# Designing a minibinder for a pyridoxamine 5'-phosphate oxidase family protein

This site poses a problem of mixed chemistry: aromatic and aliphatic side chains lie among acids, arginines and exposed backbone. A binder must cover the greasy parts without stranding the polar ones.

The target is a pyridoxamine 5'-phosphate oxidase family protein: MCQRAWSKRDIRPCSTGRTAASVKAMETLTHDECVQLLQYQSFVGRVGFIVDGRPLVLPVNYLAEDDGIVFCTESGTKLSALSAGAPVAFEVDASRPLYHSGWSVVVQGTAREIVDPVQLDRLRRGPLKSWAVHPSEHWVRISIDEISGRKLPES

The starting binder has 90 residues: GREELSRRFKRRYRRYLEEERDELYERMMEYGEDIFELELEEEDGDAFLLVRFKRPVESDERADVRHWVQRLLRQLGFDPLEFMRMERRR

Folding the sequences together gives this model.
Amino acid sequence: MCQRAWSKRDIRPCSTGRTAASVKAMETLTHDECVQLLQYQSFVGRVGFIVDGRPLVLPVNYLAEDDGIVFCTESGTKLSALSAGAPVAFEVDASRPLYHSGWSVVVQGTAREIVDPVQLDRLRRGPLKSWAVHPSEHWVRISIDEISGRKLPES
Amino acid sequence: GREELSRRFKRRYRRYLEEERDELYERMMEYGEDIFELELEEEDGDAFLLVRFKRPVESDERADVRHWVQRLLRQLGFDPLEFMRMERRR
Repeated sequence: MCQRAWSKRDIRPCSTGRTAASVKAMETLTHDECVQLLQYQSFVGRVGFIVDGRPLVLPVNYLAEDDGIVFCTESGTKLSALSAGAPVAFEVDASRPLYHSGWSVVVQGTAREIVDPVQLDRLRRGPLKSWAVHPSEHWVRISIDEISGRKLPES
Repeated sequence: GREELSRRFKRRYRRYLEEERDELYERMMEYGEDIFELELEEEDGDAFLLVRFKRPVESDERADVRHWVQRLLRQLGFDPLEFMRMERRR
């Protein structure tokens, strides 16, 4: 059955002209730009990992170290999947919809539970703990094996 | 422009220190007593907070300090990439 848009008044044909000034392109971030965004521009990211063959995504409040990412989590099946060298993805992003701009950074890494009591003591005194309503019992570090990112610039 | 933003930043930070210190500030200073100082600096008309370390620090300590100062700046409404600098690692 042929569809027909009814328009009898002032509907004009699609414009054939475009100005290039309004089109933006995604830009690839350099390594240093990705690290800067990871370290300075967000406090919340997403961990992607596999549990029993299923992909899961866990939002976390995180701390960016020079060579790693730390977050705190509760005991359970998700912690078990993250504690012994699991491959993970970590993603952080921000957007400004009004300006049609934003960025995202993805880390490929390996997750291990932090068990060293000296590190745990420092982390528990540090800034990330103050976000917990109910203290988490376990801390996980993700190594930064690869990092990449894209941005859609303002202008 | 940037000069006006720098003036607003300096005024906002000074007001915070004098009148609005909160749990975040108290915990940051308690954590950092023997680790770092914050100095309000200006370079070519651009104001920022400089993080100076009182001693060599481990990577996790440096990350903790960065996180505290980021939280402070965002609470005040200022972008850490524009308004903080960390003393360089050796």

All structures and binding effects here are computed, not measured. Each variant edits the template, the best design so far.

## 1. Positions 59 and 71

Problem: Binder Ser59 grazes the target's acidic patch, while Arg71 rests on target Phe43 and Trp131 and hydrogen-bonds to Pro127's backbone. How do serine 59 to aspartate and arginine 71 to methionine alter recognition?

Solution: Predicted recognition improves, and both edits enter the template. Met71 lies against target Pro127, and binder Asp64 gains a salt bridge to target Arg122. Asp59 sits near the like-charged target Asp66, so methionine's fit to a greasy surface seems the likelier benefit, though neither edit is isolated.

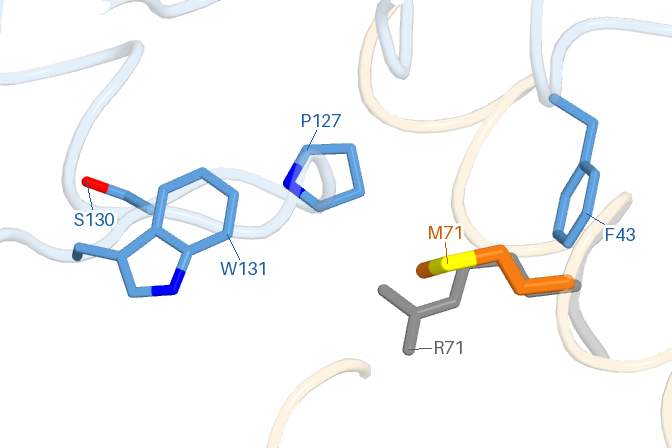
Arginine 71 (gray) to methionine (orange), with target Phe43, Pro127 and Trp131 in blue. In every panel, a dashed line is a polar contact in that particular model; the description keeps to bonds found in a majority of the models.

## 2. Positions 60 and 84

Problem: Binder Asp60 forms a salt bridge with target Arg122, and Met84 touches target Tyr40. What do aspartate 60 to glycine and methionine 84 to leucine do to the complex?

Solution: They strengthen it in the prediction, and both are kept. Gly60 hydrogen-bonds to target Arg122 through its backbone, binder Asp64 settles against that arginine, and Leu84 still meets target Tyr40. Closer seating may help, but the credit cannot be divided.

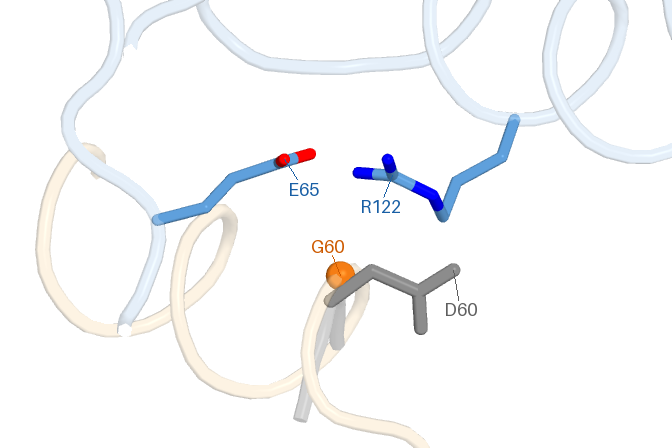
Aspartate 60 to glycine, with target Glu65 and Arg122.

## 3. Position 70

Problem: Binder Gln70 lies on target Tyr40 and Phe43 and hydrogen-bonds to Gln39's backbone. Does glutamine 70 to lysine affect binding?

Solution: It seems to: predicted binding improves, and lysine joins the template. It preserves those contacts and also reaches the backbone of target Ser42. Its amine probably suits the carbonyls where the target's helix ends.

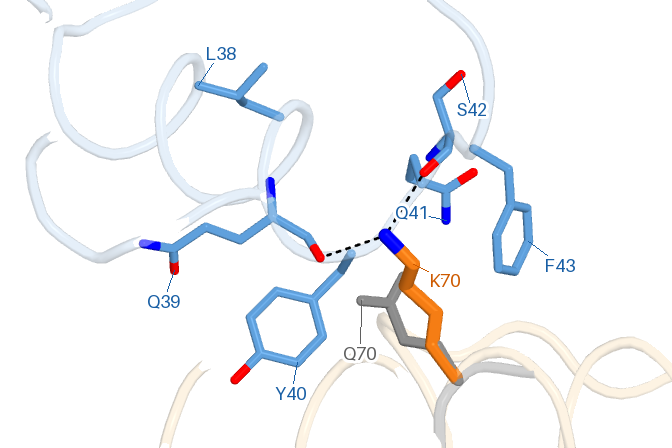
Glutamine 70 to lysine, with target Gln39, Tyr40, Ser42 and Phe43.

## 4. Position 63

Problem: Binder Ala63 nestles against target Leu63 and Glu65. Does alanine 63 to glycine give the target a stronger partner?

Solution: No, an equivalent one is predicted, so the template stands. Glycine only skims that strand, while binder Arg62 gains a salt bridge to target Asp66, perhaps compensating.

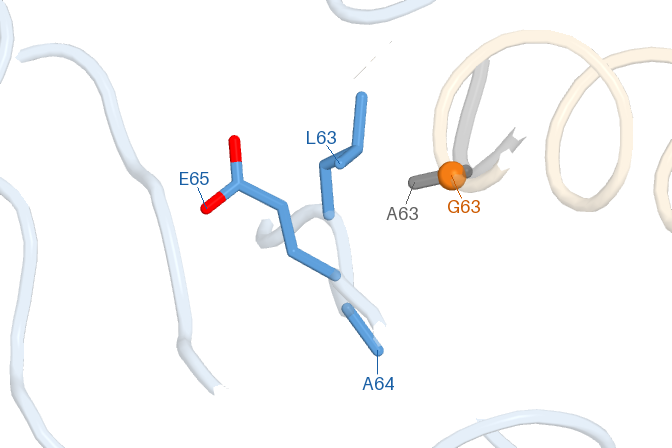
Alanine 63 to glycine, with target Leu63, Ala64 and Glu65.

## 5. Positions 74 and 79

Problem: Binder Arg74 leans on target Phe43, and Asp79 hydrogen-bonds to target Gln41. With arginine 74 to glutamine and aspartate 79 to phenylalanine, does the variant bind less well?

Solution: No, about as well in the model, and neither edit is kept. Gln74 still covers target Phe43, while Phe79 hardly reaches target Gln41, suggesting that hydrogen bond is dispensable.

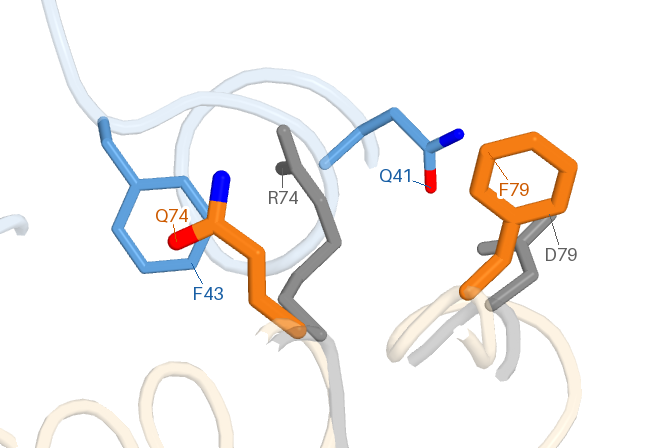
Arginine 74 to glutamine and aspartate 79 to phenylalanine, with target Gln41 and Phe43.

## 6. Positions 27 and 66

Problem: Binder Arg27 has no lasting target contact. Binder Arg66 lies along target Gln39 and Tyr40, hydrogen-bonds to Ala64's backbone and pairs with Asp66. Are arginine 27 to glutamine and arginine 66 to asparagine deleterious?

Solution: Yes, predicted binding weakens, and both are dropped. Gln27 just brushes target Lys129. Asn66 touches target Tyr40 and bonds to Gln39's backbone but loses the links to Ala64 and Asp66, the likelier cause.

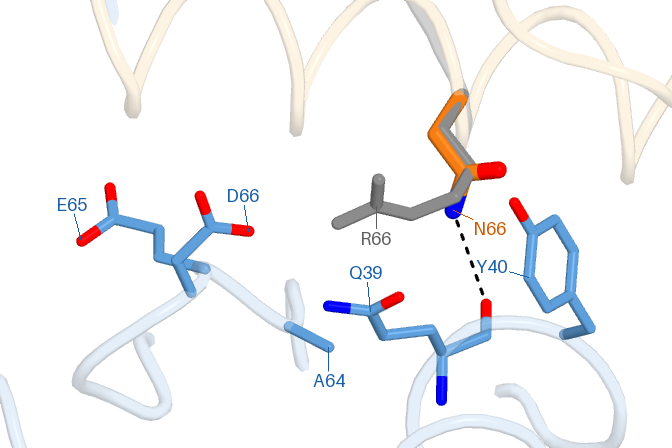
Arginine 66 to asparagine, with target Gln39, Tyr40, Ala64 and Asp66.

## 7. Position 62

Problem: Binder Arg62 grazes target Asp66. How does arginine 62 to lysine alter recognition?

Solution: Predicted recognition is essentially unchanged, and arginine stays. Lysine is equally peripheral. Binder Arg89 loses its salt bridge to target Asp66, apparently at little cost.

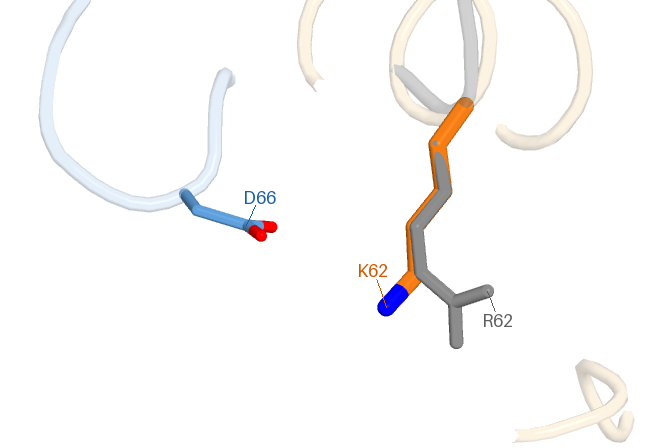
Arginine 62 to lysine, with target Asp66.

## 8. Positions 59 and 81

Problem: Binder Asp59 sits near target Asp66, and Leu81 covers target Gln36, Tyr40 and Gln41. What do aspartate 59 to arginine and leucine 81 to tyrosine do to the complex?

Solution: Nothing notable is predicted, so the template stands. Tyr81 covers the same residues. Arg59 makes a backbone hydrogen bond to target Arg122 but approaches target Arg141, perhaps exchanging one repulsion for another.

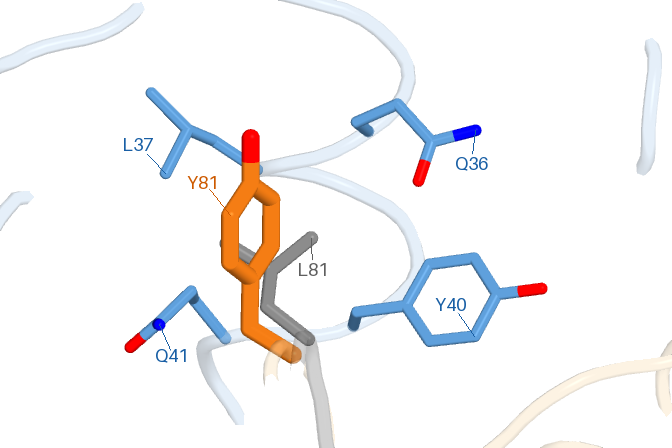
Leucine 81 to tyrosine, with target Gln36, Tyr40 and Gln41.

## 9. Position 71

Problem: In the current template, binder Met71 rests on target Phe43. Does methionine 71 to isoleucine affect binding?

Solution: It doesn't appear to in the prediction, and methionine stays. Isoleucine meets the same ring, so either hydrophobic shape seems adequate.

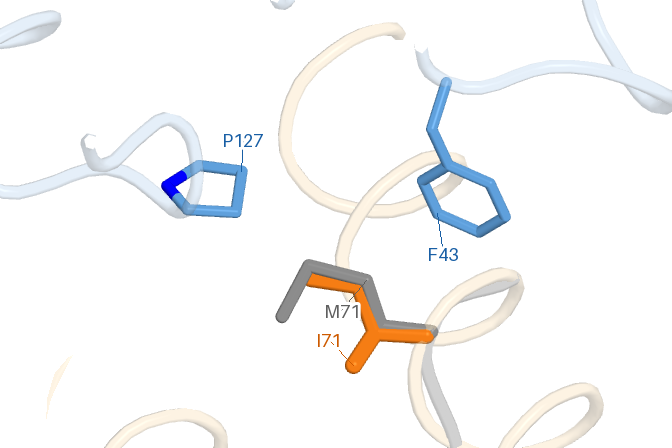
Methionine 71 to isoleucine, with target Phe43 and Pro127.

## 10. Position 31

Problem: Binder Tyr31 lies against target Arg125 and Gly126. Does tyrosine 31 to aspartate make a stronger partner?

Solution: No, a comparable one by computation, and tyrosine stays. Aspartate forms a salt bridge with target Arg125, which may offset the lost packing.

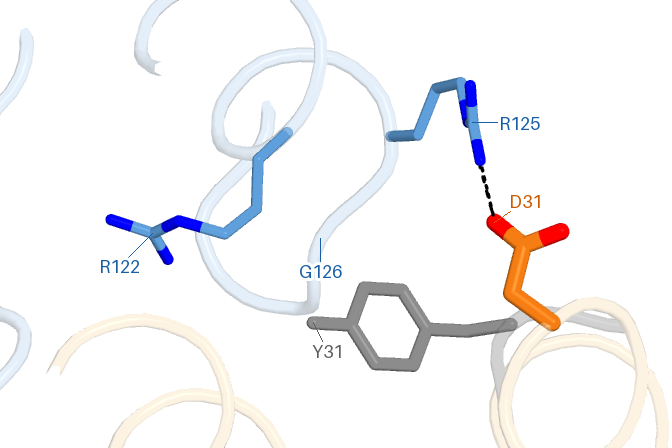
Tyrosine 31 to aspartate, with target Arg125 and Gly126.

## 11. Position 61

Problem: Binder Glu61 scarcely reaches target Arg122. Does the glutamate 61 to proline variant bind less well?

Solution: No, it is expected to bind about as well, and is not adopted. Proline contacts target Arg122, while binder Ala63 leaves target Leu63. Its place near the helix's start may explain why proline is tolerated.

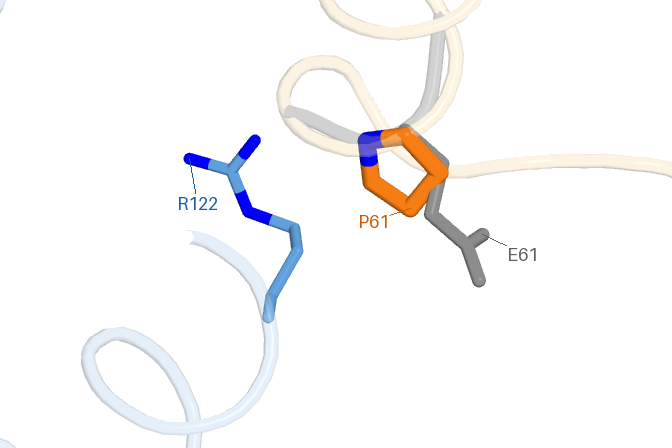
Glutamate 61 to proline, with target Arg122.

## 12. Positions 63 and 68

Problem: Binder Ala63 touches target Leu63 and Glu65, and Trp68 covers target Gly126 and Pro127. Are alanine 63 to valine and tryptophan 68 to arginine deleterious?

Solution: Yes, severely in the prediction, and both are discarded. Val63 loses target Leu63. Arg68 keeps target Pro127 and bonds to Arg125's backbone but uncovers Gly126, and binder Tyr31 loses its hold there too. Removing the broad ring or crowding position 63 could be responsible.

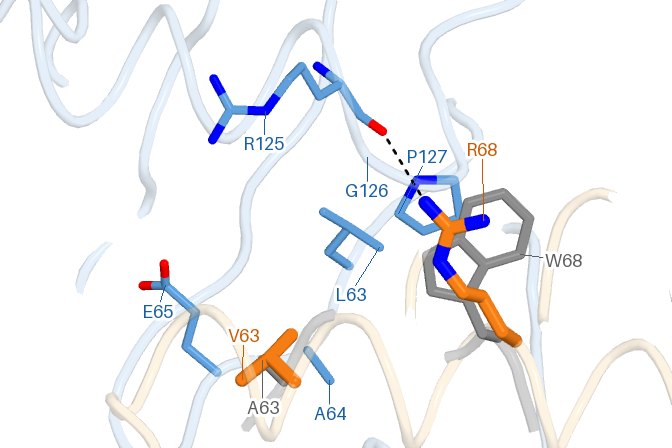
Tryptophan 68 to arginine and alanine 63 to valine, with target Leu63, Glu65, Arg125, Gly126 and Pro127.

## 13. Positions 64 and 79

Problem: Binder Asp64 pairs with target Arg122 and touches Pro127, while binder Asp79 bonds to target Gln41. How do aspartate 64 to glutamate and aspartate 79 to glutamate alter recognition?

Solution: Modelled recognition is about the same, so the template stands. Both longer acids retain their partners, and Glu64 also reaches target Leu63. Their exact length seems unimportant.

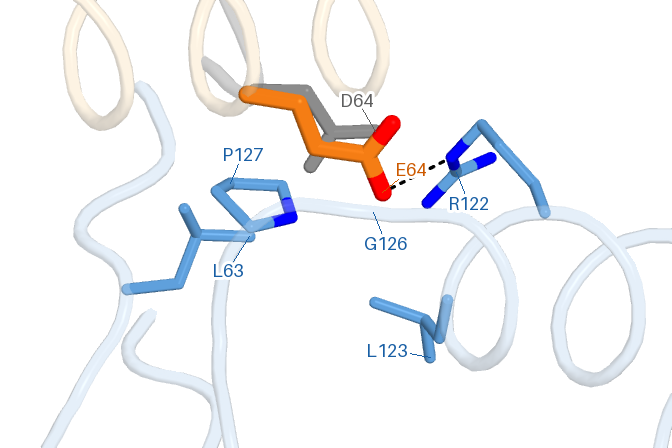
Aspartate 64 to glutamate, with target Leu63, Arg122 and Pro127.

## 14. Position 67

Problem: Binder His67 sits among target Phe43, Leu63 and Pro127. What does histidine 67 to leucine do to the complex?

Solution: Little changes in predicted strength, and histidine stays. Leucine fills the same greasy hollow and adds target Leu128, but binder Arg66 loses its salt bridge. These changes may cancel.

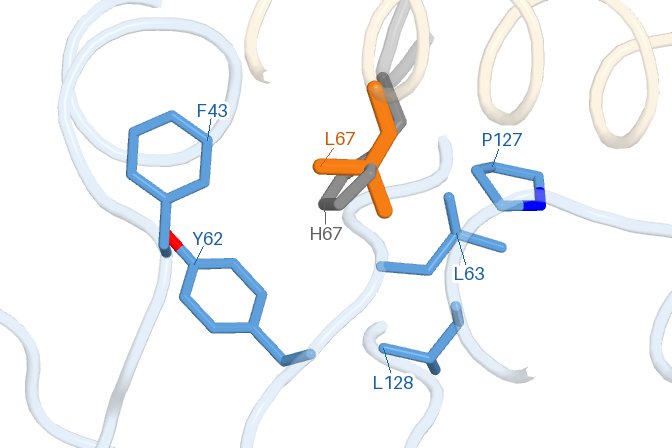
Histidine 67 to leucine, with target Phe43, Leu63, Pro127 and Leu128.

## 15. Positions 31 and 66

Problem: Binder Tyr31 touches target Arg125 and Gly126, and binder Arg66 spans target Gln39, Tyr40, Ala64 and Asp66. Do tyrosine 31 to histidine and arginine 66 to tyrosine affect binding?

Solution: They seem to: predicted binding weakens sharply, and neither is kept. His31 only skims the target. Tyr66 contacts and hydrogen-bonds to target Tyr40 alone, and binder Arg89 also loses target Asp66. Either edit may contribute.

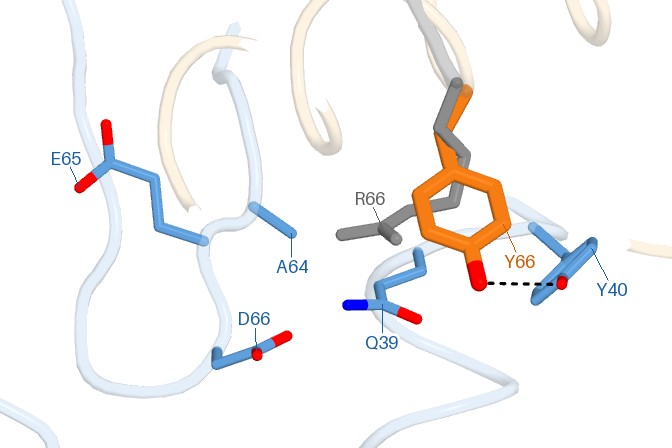
Arginine 66 to tyrosine, with target Gln39, Tyr40, Ala64 and Asp66.

## 16. Positions 66 and 79

Problem: Binder Arg66 links the target's helix to its Ala64 and Asp66, and binder Asp79 bonds to target Gln41. Do arginine 66 to tyrosine and aspartate 79 to glutamate make a stronger partner?

Solution: No, a far weaker one is predicted, and the template stands. Glu79 keeps its bond, while Tyr66 holds only target Tyr40 and binder Arg89 again loses its salt bridge. Since Glu79 was tolerated in variant 13, replacing the long, charged arginine is the probable cause.

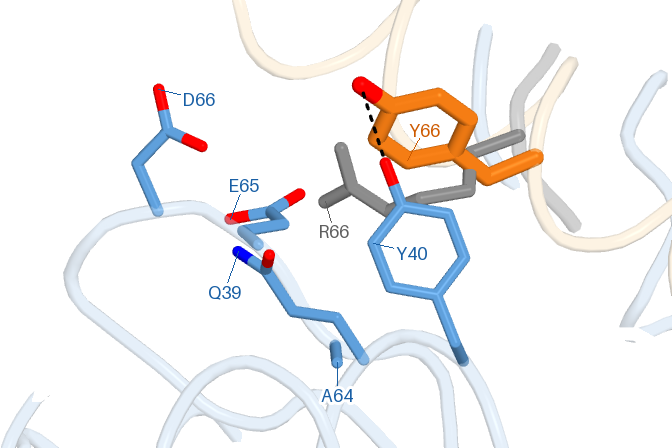
Arginine 66 to tyrosine, with target Gln39, Tyr40, Ala64 and Asp66.

## What this target wants

The best design is variant 3, carrying Asp59, Gly60, Lys70, Met71 and Leu84. Its interface is confidently modelled, and its predicted binding far exceeds the start's.

Final sequence: GREELSRRFKRRYRRYLEEERDELYERMMEYGEDIFELELEEEDGDAFLLVRFKRPVEDGERADVRHWVKMLLRQLGFDPLEFLRMERRR

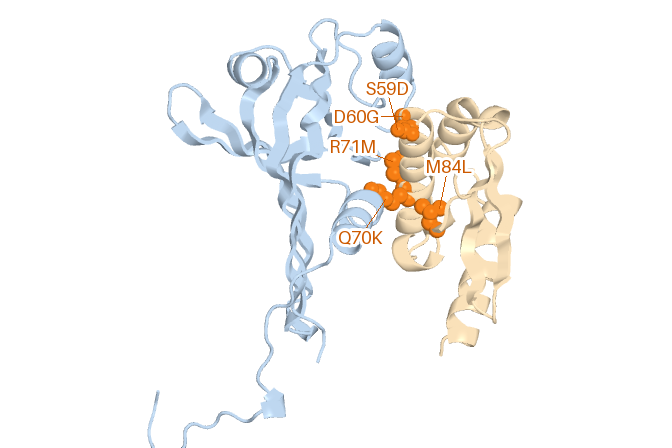
The final complex, with the target pale blue, the binder pale orange and changed side chains as orange spheres.

The predictions favor a binder helix with Arg66 reaching target Ala64 and Asp66, and Lys70 meeting the backbone of target Gln39 and Ser42. They favor histidine or leucine at binder position 67 and methionine or isoleucine at 71 against target Phe43, with Trp68 over target Gly126 and Pro127. Binder Gly60 and an acid at 64 suit target Arg122, while binder Leu81 and Leu84 cover target Tyr40. Alanine or glycine fits position 63, and positions 61, 62, 74 and 79 tolerate the changes tried.

The predictions argue against replacing binder Arg66 with asparagine or tyrosine, although it was never edited alone, and against combining valine at 63 with arginine at 68.